# Mutating a minibinder against a MazEF toxin

The binder covers a surface made of an aspartate-rich loop, a nearby strand, and a helix bearing alanines and arginines. This surface belongs to the mRNA-degrading endonuclease toxin of a MazEF toxin-antitoxin module from Ilumatobacter.

Target sequence: MDVGDVYDADLNEDRRRRVLVISPARFNRLAGRAVVIPEQHGSPDDVLDPWRVVVDDTVYAVDHVRSVPAERLLKLIDRAPAAAVNTIRRAMRAIT

Starting minibinder, 81 residues: MSKKLLKRIKKSAKKLVKEYPEFKEYFDIEVKKNGLTVRKKEKPLTSRIMAKLQEKADSIDEDLAEVIFLAHVFGEFTVSN

The start of the binder's third helix meets the target loop around Pro44 to Val47. The rest of that helix and the fourth face the target helix from Ala83 to Ala94, with the fourth also covering target Pro50. All structures and binding outcomes here are computed, not measured.

## Trial 1: L45F

Q: Binder Leu45, in a loop, grazes target Val47 and Leu48. Is predicted binding up, down, or flat after L45F?

A: Flat, so Leu45 stays. Phenylalanine only brushes target Leu48, and binder Ser47 adds a hydrogen bond to the backbone of target Asp49. The ring probably lies too far out to add useful packing.

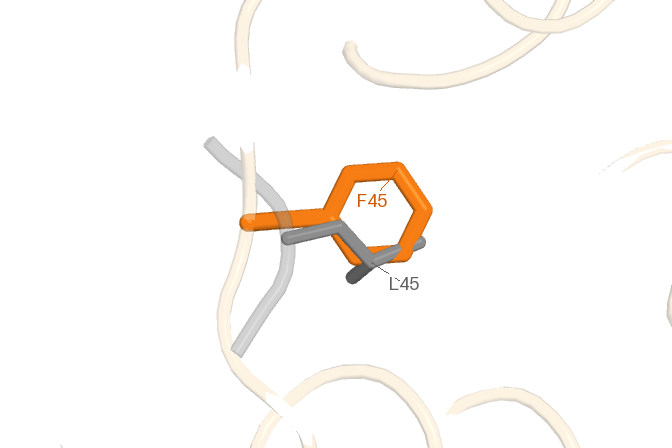
L45F, with the old side chain gray and the new one orange; target residues, blue in close-ups, are too distant to appear here. These views use one predicted model apiece and draw its polar contacts as dashes; the description keeps to bonds found in a majority of the models.

## Trial 2: E66Q

Q: Binder Glu66, in helix 4, rests against target Arg90 and forms a salt bridge with target Arg93. Is E66Q good or bad for predicted binding?

A: Bad. Glutamine hydrogen-bonds to Arg93 but loses the charge pairing and the Arg90 contact. These arginines appear to prefer an acidic partner.

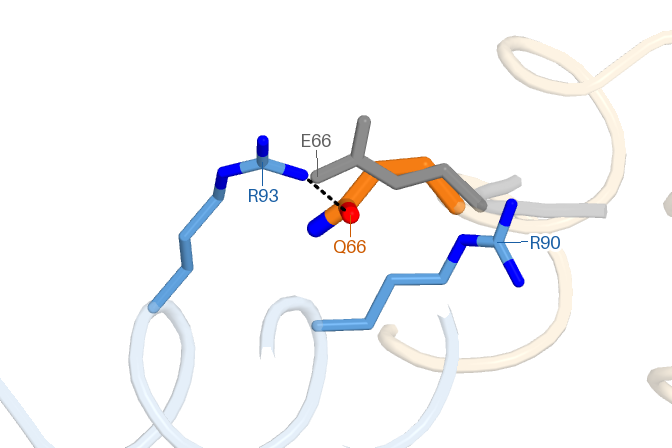
E66Q with target Arg90 and Arg93.

## Trial 3: Q54M

Q: Binder Gln54, in helix 3, touches target Thr87 and hydrogen-bonds to target Arg90. Is the Q54M variant predicted to lose affinity?

A: No, it gains predicted affinity and becomes the best design so far. Methionine lies against Arg90, while binder Ala51 loses contact with target Val54. A flexible, nonpolar side chain may suit the arginine's hydrocarbon stem.

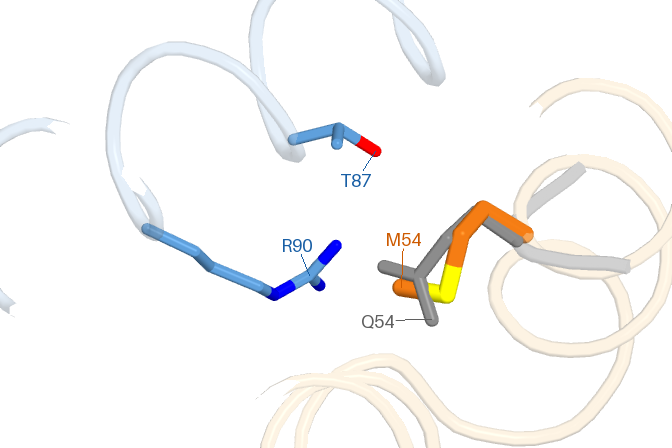
Q54M with target Thr87 and Arg90.

## Trial 4: T46Y

Q: Binder Thr46, just before helix 3, sits against target Asp45 and Leu48. Is modelled binding enhanced by T46Y?

A: No, diminished. Tyrosine keeps Leu48 but trades Asp45 for target Asp46. Binder Ser47 and Ala51 gain contacts, yet binder Arg48 loses its backbone hydrogen bond with target Pro44, suggesting that the ring disturbs the fit between backbones.

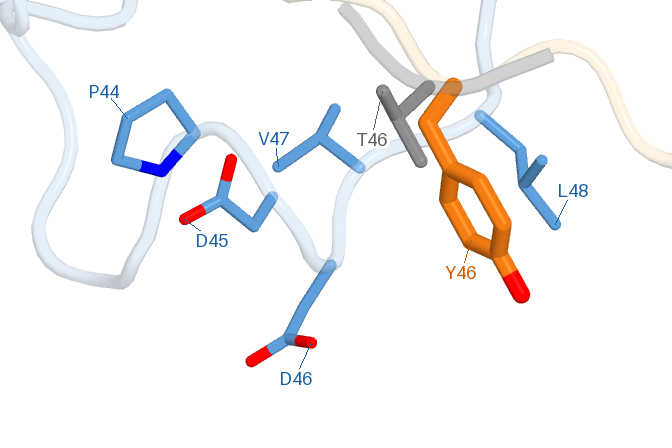
T46Y beside target Pro44 through Leu48.

## Trial 5: E55R

Q: Binder Glu55, in helix 3, leans on target Ala83. What is the expected binding outcome of E55R?

A: Probably greatly diminished binding. Arginine scarcely reaches Ala83. That loss seems small for the effect, so placing a positive charge near an arginine-bearing target helix may also be costly.

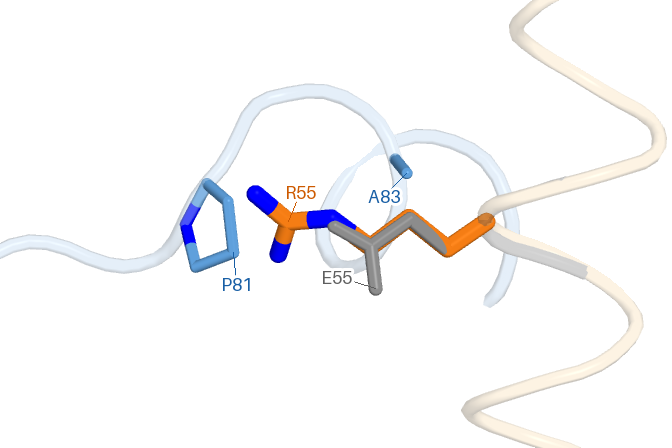
E55R with target Pro81 and Ala83.

## Trial 6: H72Y

Q: Binder His72, in helix 4, rests on target Pro50. Is predicted binding up, down, or flat after H72Y?

A: Down, sharply. Tyrosine keeps Pro50 and hydrogen-bonds to the backbone of target Leu48, and binder Ala51 regains target Val54. However, binder Phe69 loses Pro50, so the larger ring may crowd its neighbour.

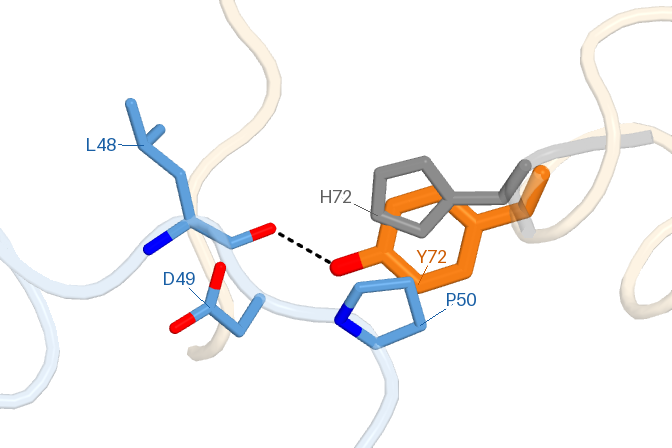
H72Y with target Leu48, Asp49 and Pro50.

## Trial 7: V73Y

Q: Binder Val73, in helix 4, touches target Pro50. Is V73Y good or bad for predicted binding?

A: Good, and it is carried forward with Q54M. Tyrosine spans target Pro50, Trp51 and Ala94 and hydrogen-bonds to the Ala94 backbone. It likely fills space between the target's loop and helix that valine cannot.

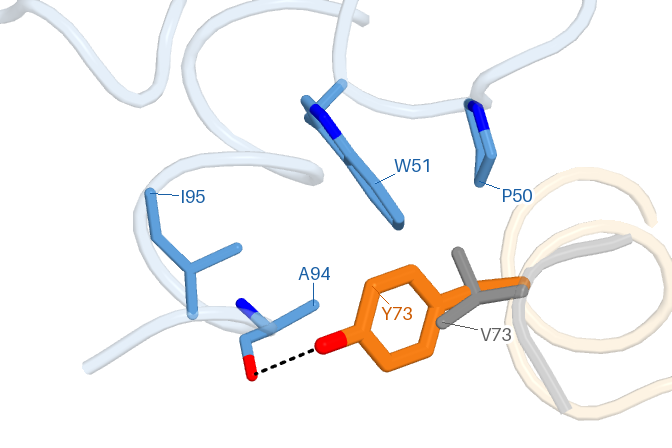
V73Y with target Pro50, Trp51, Ala94 and Ile95.

## Trial 8: E25K

Q: Binder Glu25, in helix 2, has no lasting contact with the target. Is the E25K variant predicted to lose affinity?

A: No, predicted affinity is preserved. Lysine makes no lasting contact either, which probably explains why reversing the charge matters little. Glu25 stays.

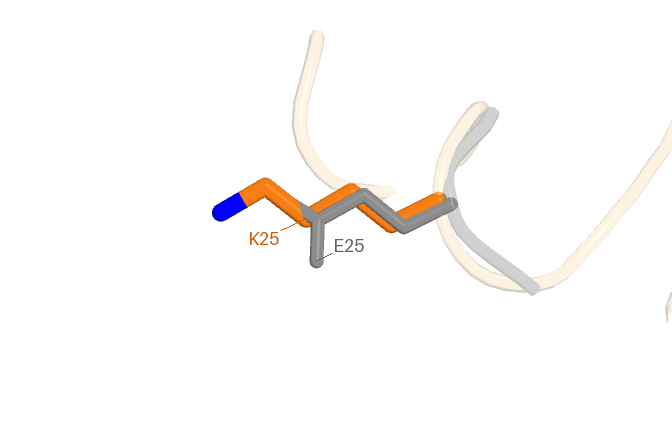
E25K, with no target residue near enough to draw.

## Trial 9: L70N

Q: Binder Leu70, in helix 4, makes no consistent target contact. Is modelled binding enhanced by L70N?

A: Yes, enhanced, and the best design so far becomes Q54M/L70N/V73Y. Asparagine does not consistently touch the target either, so the contacts leave this gain unexplained.

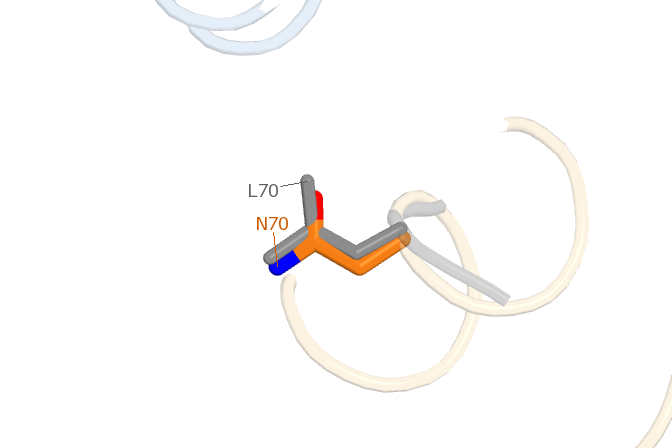
L70N, with no target residue in drawing range.

## Trial 10: S47N

Q: Binder Ser47, starting helix 3, nestles against target Val47, pairs backbones with it, and also hydrogen-bonds to the backbone of target Val47 and Arg52. What is the expected binding outcome of S47N?

A: Probably much weaker binding. Asparagine keeps the backbone pairing and Arg52 bond and touches target Leu48, but its other Val47 bond shifts to target Asp49. Binder Thr46, Phe69 and His72 lose contacts with the target loop, although binder Asp58 gains a bond to target Asn86. Serine's small size likely lets that loop sit close.

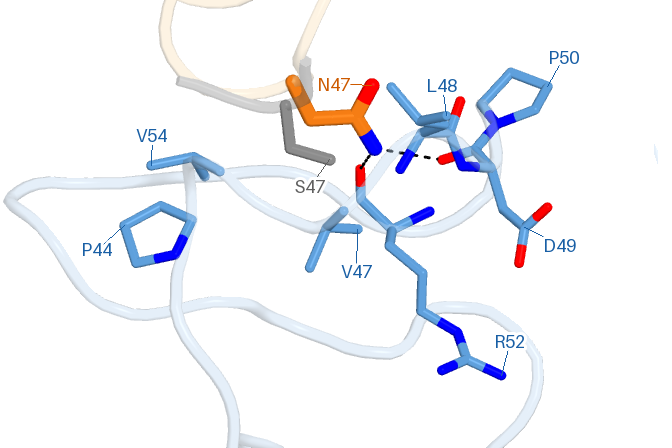
S47N with target residues including Val47, Leu48, Asp49 and Arg52.

## Trial 11: D58E

Q: Binder Asp58, in helix 3, touches target Ala83 and forms a salt bridge with target Arg90. Is predicted binding up, down, or flat after D58E?

A: Down. Glutamate keeps these contacts and reaches target Asn86. However, binder Met54 leaves Arg90, binder Glu55 leaves Ala83, and binder Glu66 switches from packing against Arg90 to pairing charges with it. The extra length seems to unsettle the surrounding packing.

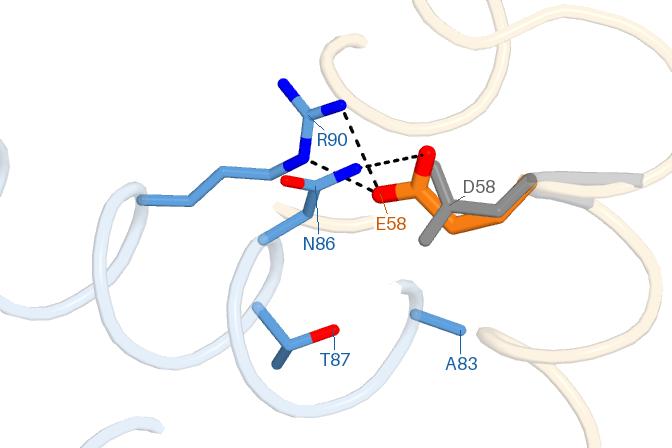
D58E with target Ala83, Asn86, Thr87 and Arg90.

## Trial 12: Y73V

Q: Binder Tyr73 contacts target Pro50, Trp51 and Ala94 and hydrogen-bonds to the Ala94 backbone. Is the reversion Y73V good or bad for predicted binding?

A: Bad. Valine retains Pro50 and Ala94 but loses Trp51 and the hydrogen bond, while binder His72 loses a bond to the backbone of target Leu48. This supports the idea that tyrosine's reach matters.

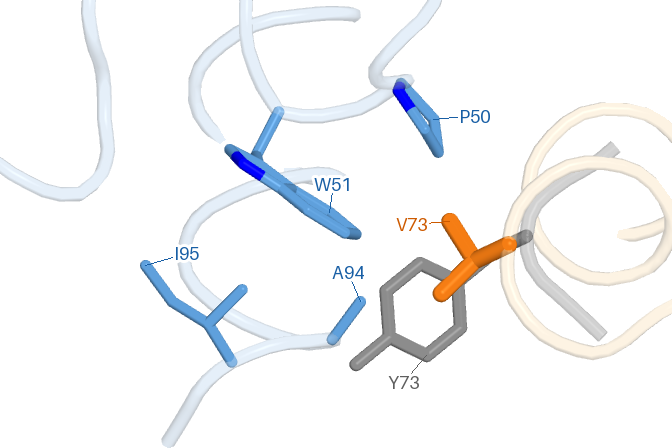
Y73V with target Pro50, Trp51, Ala94 and Ile95.

## Trial 13: D58N

Q: Binder Asp58 lies against target Ala83 and pairs its charge with target Arg90. Is the D58N variant predicted to lose affinity?

A: Yes, a great deal of predicted affinity is lost. Asparagine keeps Ala83 but offers Arg90 only a hydrogen bond, and binder Glu55, Phe69 and His72 lose contacts. Since size hardly changes, the missing charge is the likely cause.

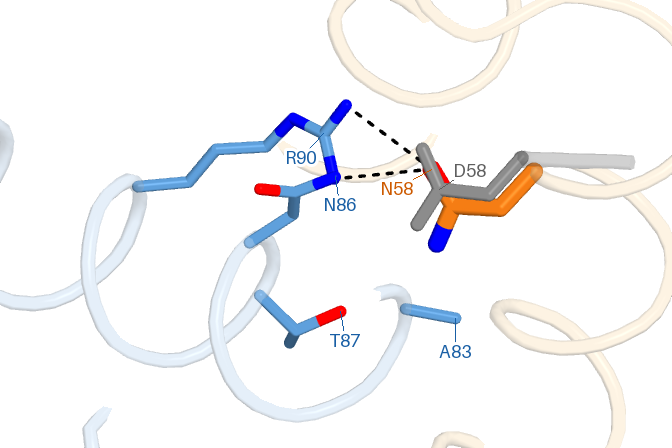
D58N with target Ala83, Asn86, Thr87 and Arg90.

## Trial 14: L45Y

Q: The binder's loop residue Leu45 skims target Val47 and Leu48. Is modelled binding enhanced by L45Y?

A: No, greatly diminished. Tyrosine merely grazes Leu48. Farther away, binder Phe69 loses target Pro50, and binder His72 and Tyr73 lose hydrogen bonds to the target backbone, while contacts with target Asn86 and Ile95 appear. Phenylalanine is tolerated in the starting design, so the hydroxyl or the changed background may matter; local contacts do not explain the drop.

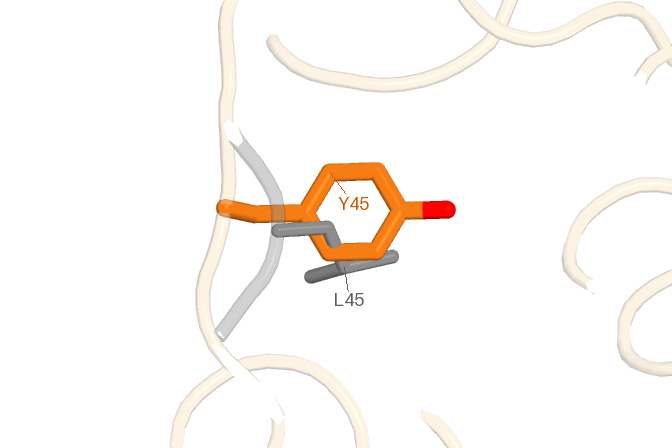
L45Y, with no target residue close enough to show.

## Trial 15: E55M

Q: Binder Glu55 contacts target Ala83 from helix 3. What is the expected binding outcome of E55M?

A: Probably unchanged binding, so Glu55 stays. Methionine touches target Pro81 and Ala83, and binder Asp58 gains a hydrogen bond to target Asn86. The negative charge looks dispensable, which suggests that the E55R penalty comes from arginine itself.

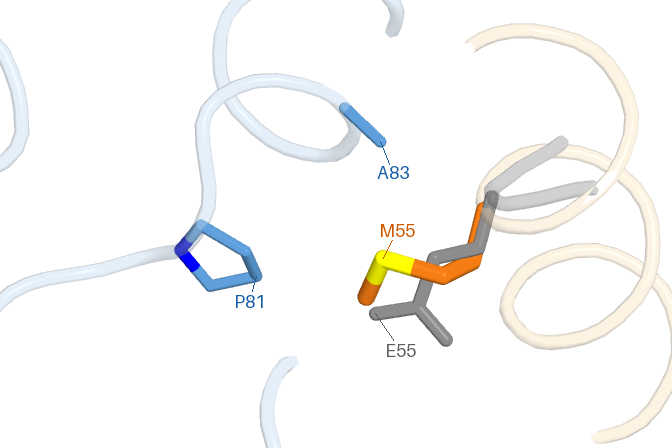
E55M with target Pro81 and Ala83.

## Trial 16: M54L

Q: Binder Met54, in helix 3, lies along target Arg90. Is predicted binding up, down, or flat after M54L?

A: Down. Leucine meets target Thr87 instead, and binder Asp58 gains a bond to target Asn86. The shorter, branched side chain probably suffers from leaving Arg90 unengaged.

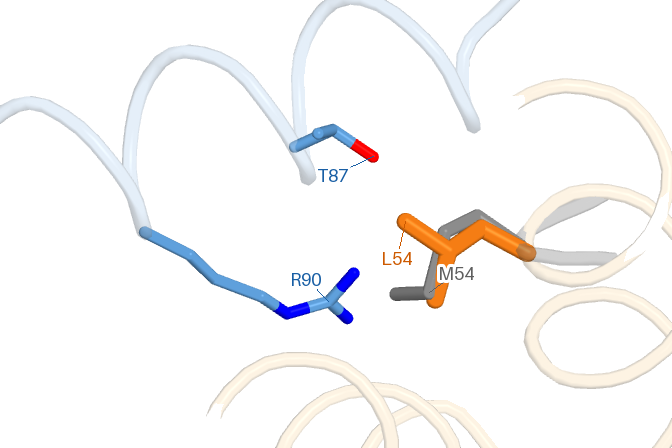
M54L with target Thr87 and Arg90.

## Trial 17: M54Q

Q: Binder Met54 has target Arg90 as its packing partner. Is the reversion M54Q good or bad for predicted binding?

A: Neither good nor bad, and Met54 stays. Glutamine again touches target Thr87 and hydrogen-bonds to Arg90. Methionine's earlier advantage does not recur alongside L70N/V73Y, so either way of engaging Arg90 may serve.

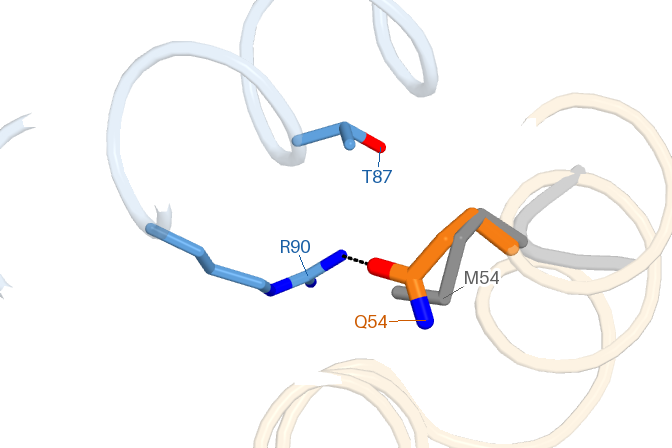
M54Q with target Thr87 and Arg90.

## Trial 18: R48D

Q: Binder Arg48, in helix 3, lies against target Pro44 and Asp45, pairs backbones with Pro44, and forms salt bridges with target Asp45 and Asp57. Is the R48D variant predicted to lose affinity?

A: Yes, predicted affinity is lost. Aspartate gives up all these contacts and only brushes target Val54. Binder Thr46, Glu55 and His72 also lose contacts, though binder Ser47 and Asp58 gain hydrogen bonds. The acidic patch likely repels another acid.

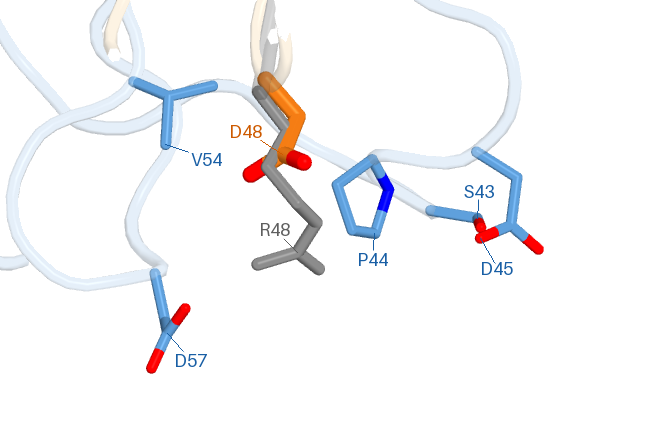
R48D with target Ser43, Pro44, Asp45, Val54 and Asp57.

## The resulting design

The best design overall is Q54M/L70N/V73Y. It is predicted to bind far better than the starting design, and its interface is modelled with confidence.

Final sequence: MSKKLLKRIKKSAKKLVKEYPEFKEYFDIEVKKNGLTVRKKEKPLTSRIMAKLMEKADSIDEDLAEVIFNAHYFGEFTVSN

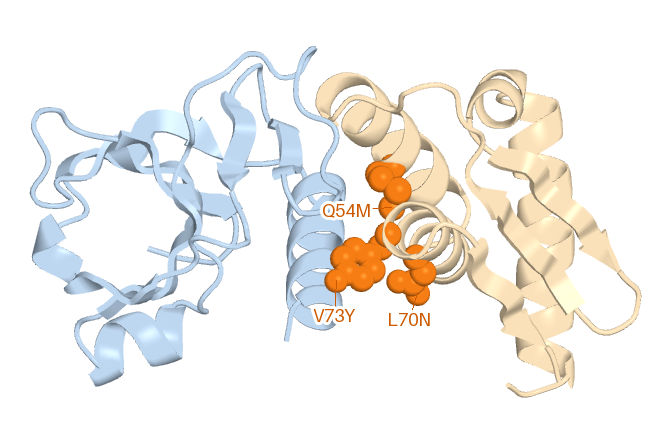
The final complex, with the target pale blue, the binder pale orange and the Q54M/L70N/V73Y side chains as orange spheres.

## What this target wants from a binder

At the target's acidic loop, the predictions favor a small hydrogen-bonding residue, binder Ser47, beside a positive one, binder Arg48, which reaches target Asp45 and Asp57.

Along the target helix, they favor acids: binder Asp58 for target Arg90, where both charge and short length seem to count, and binder Glu66 for target Arg93. Binder position 54 does best when it engages Arg90, through methionine or, in the final background, glutamine. Binder position 55 accepts glutamate or methionine.

Around target Pro50, they favor tyrosine at binder position 73, extending to target Trp51 and Ala94, with binder His72 retained. Binder Phe69 also bridges loop and helix, though no trial tests it. Asparagine is preferred to leucine at binder position 70, for reasons the contacts do not reveal.

The predictions argue against tyrosine at binder positions 45, 46 and 72, asparagine at 47, aspartate at 48, leucine at 54, arginine at 55, glutamate at 58, and neutral amides in place of the acids at 58 and 66.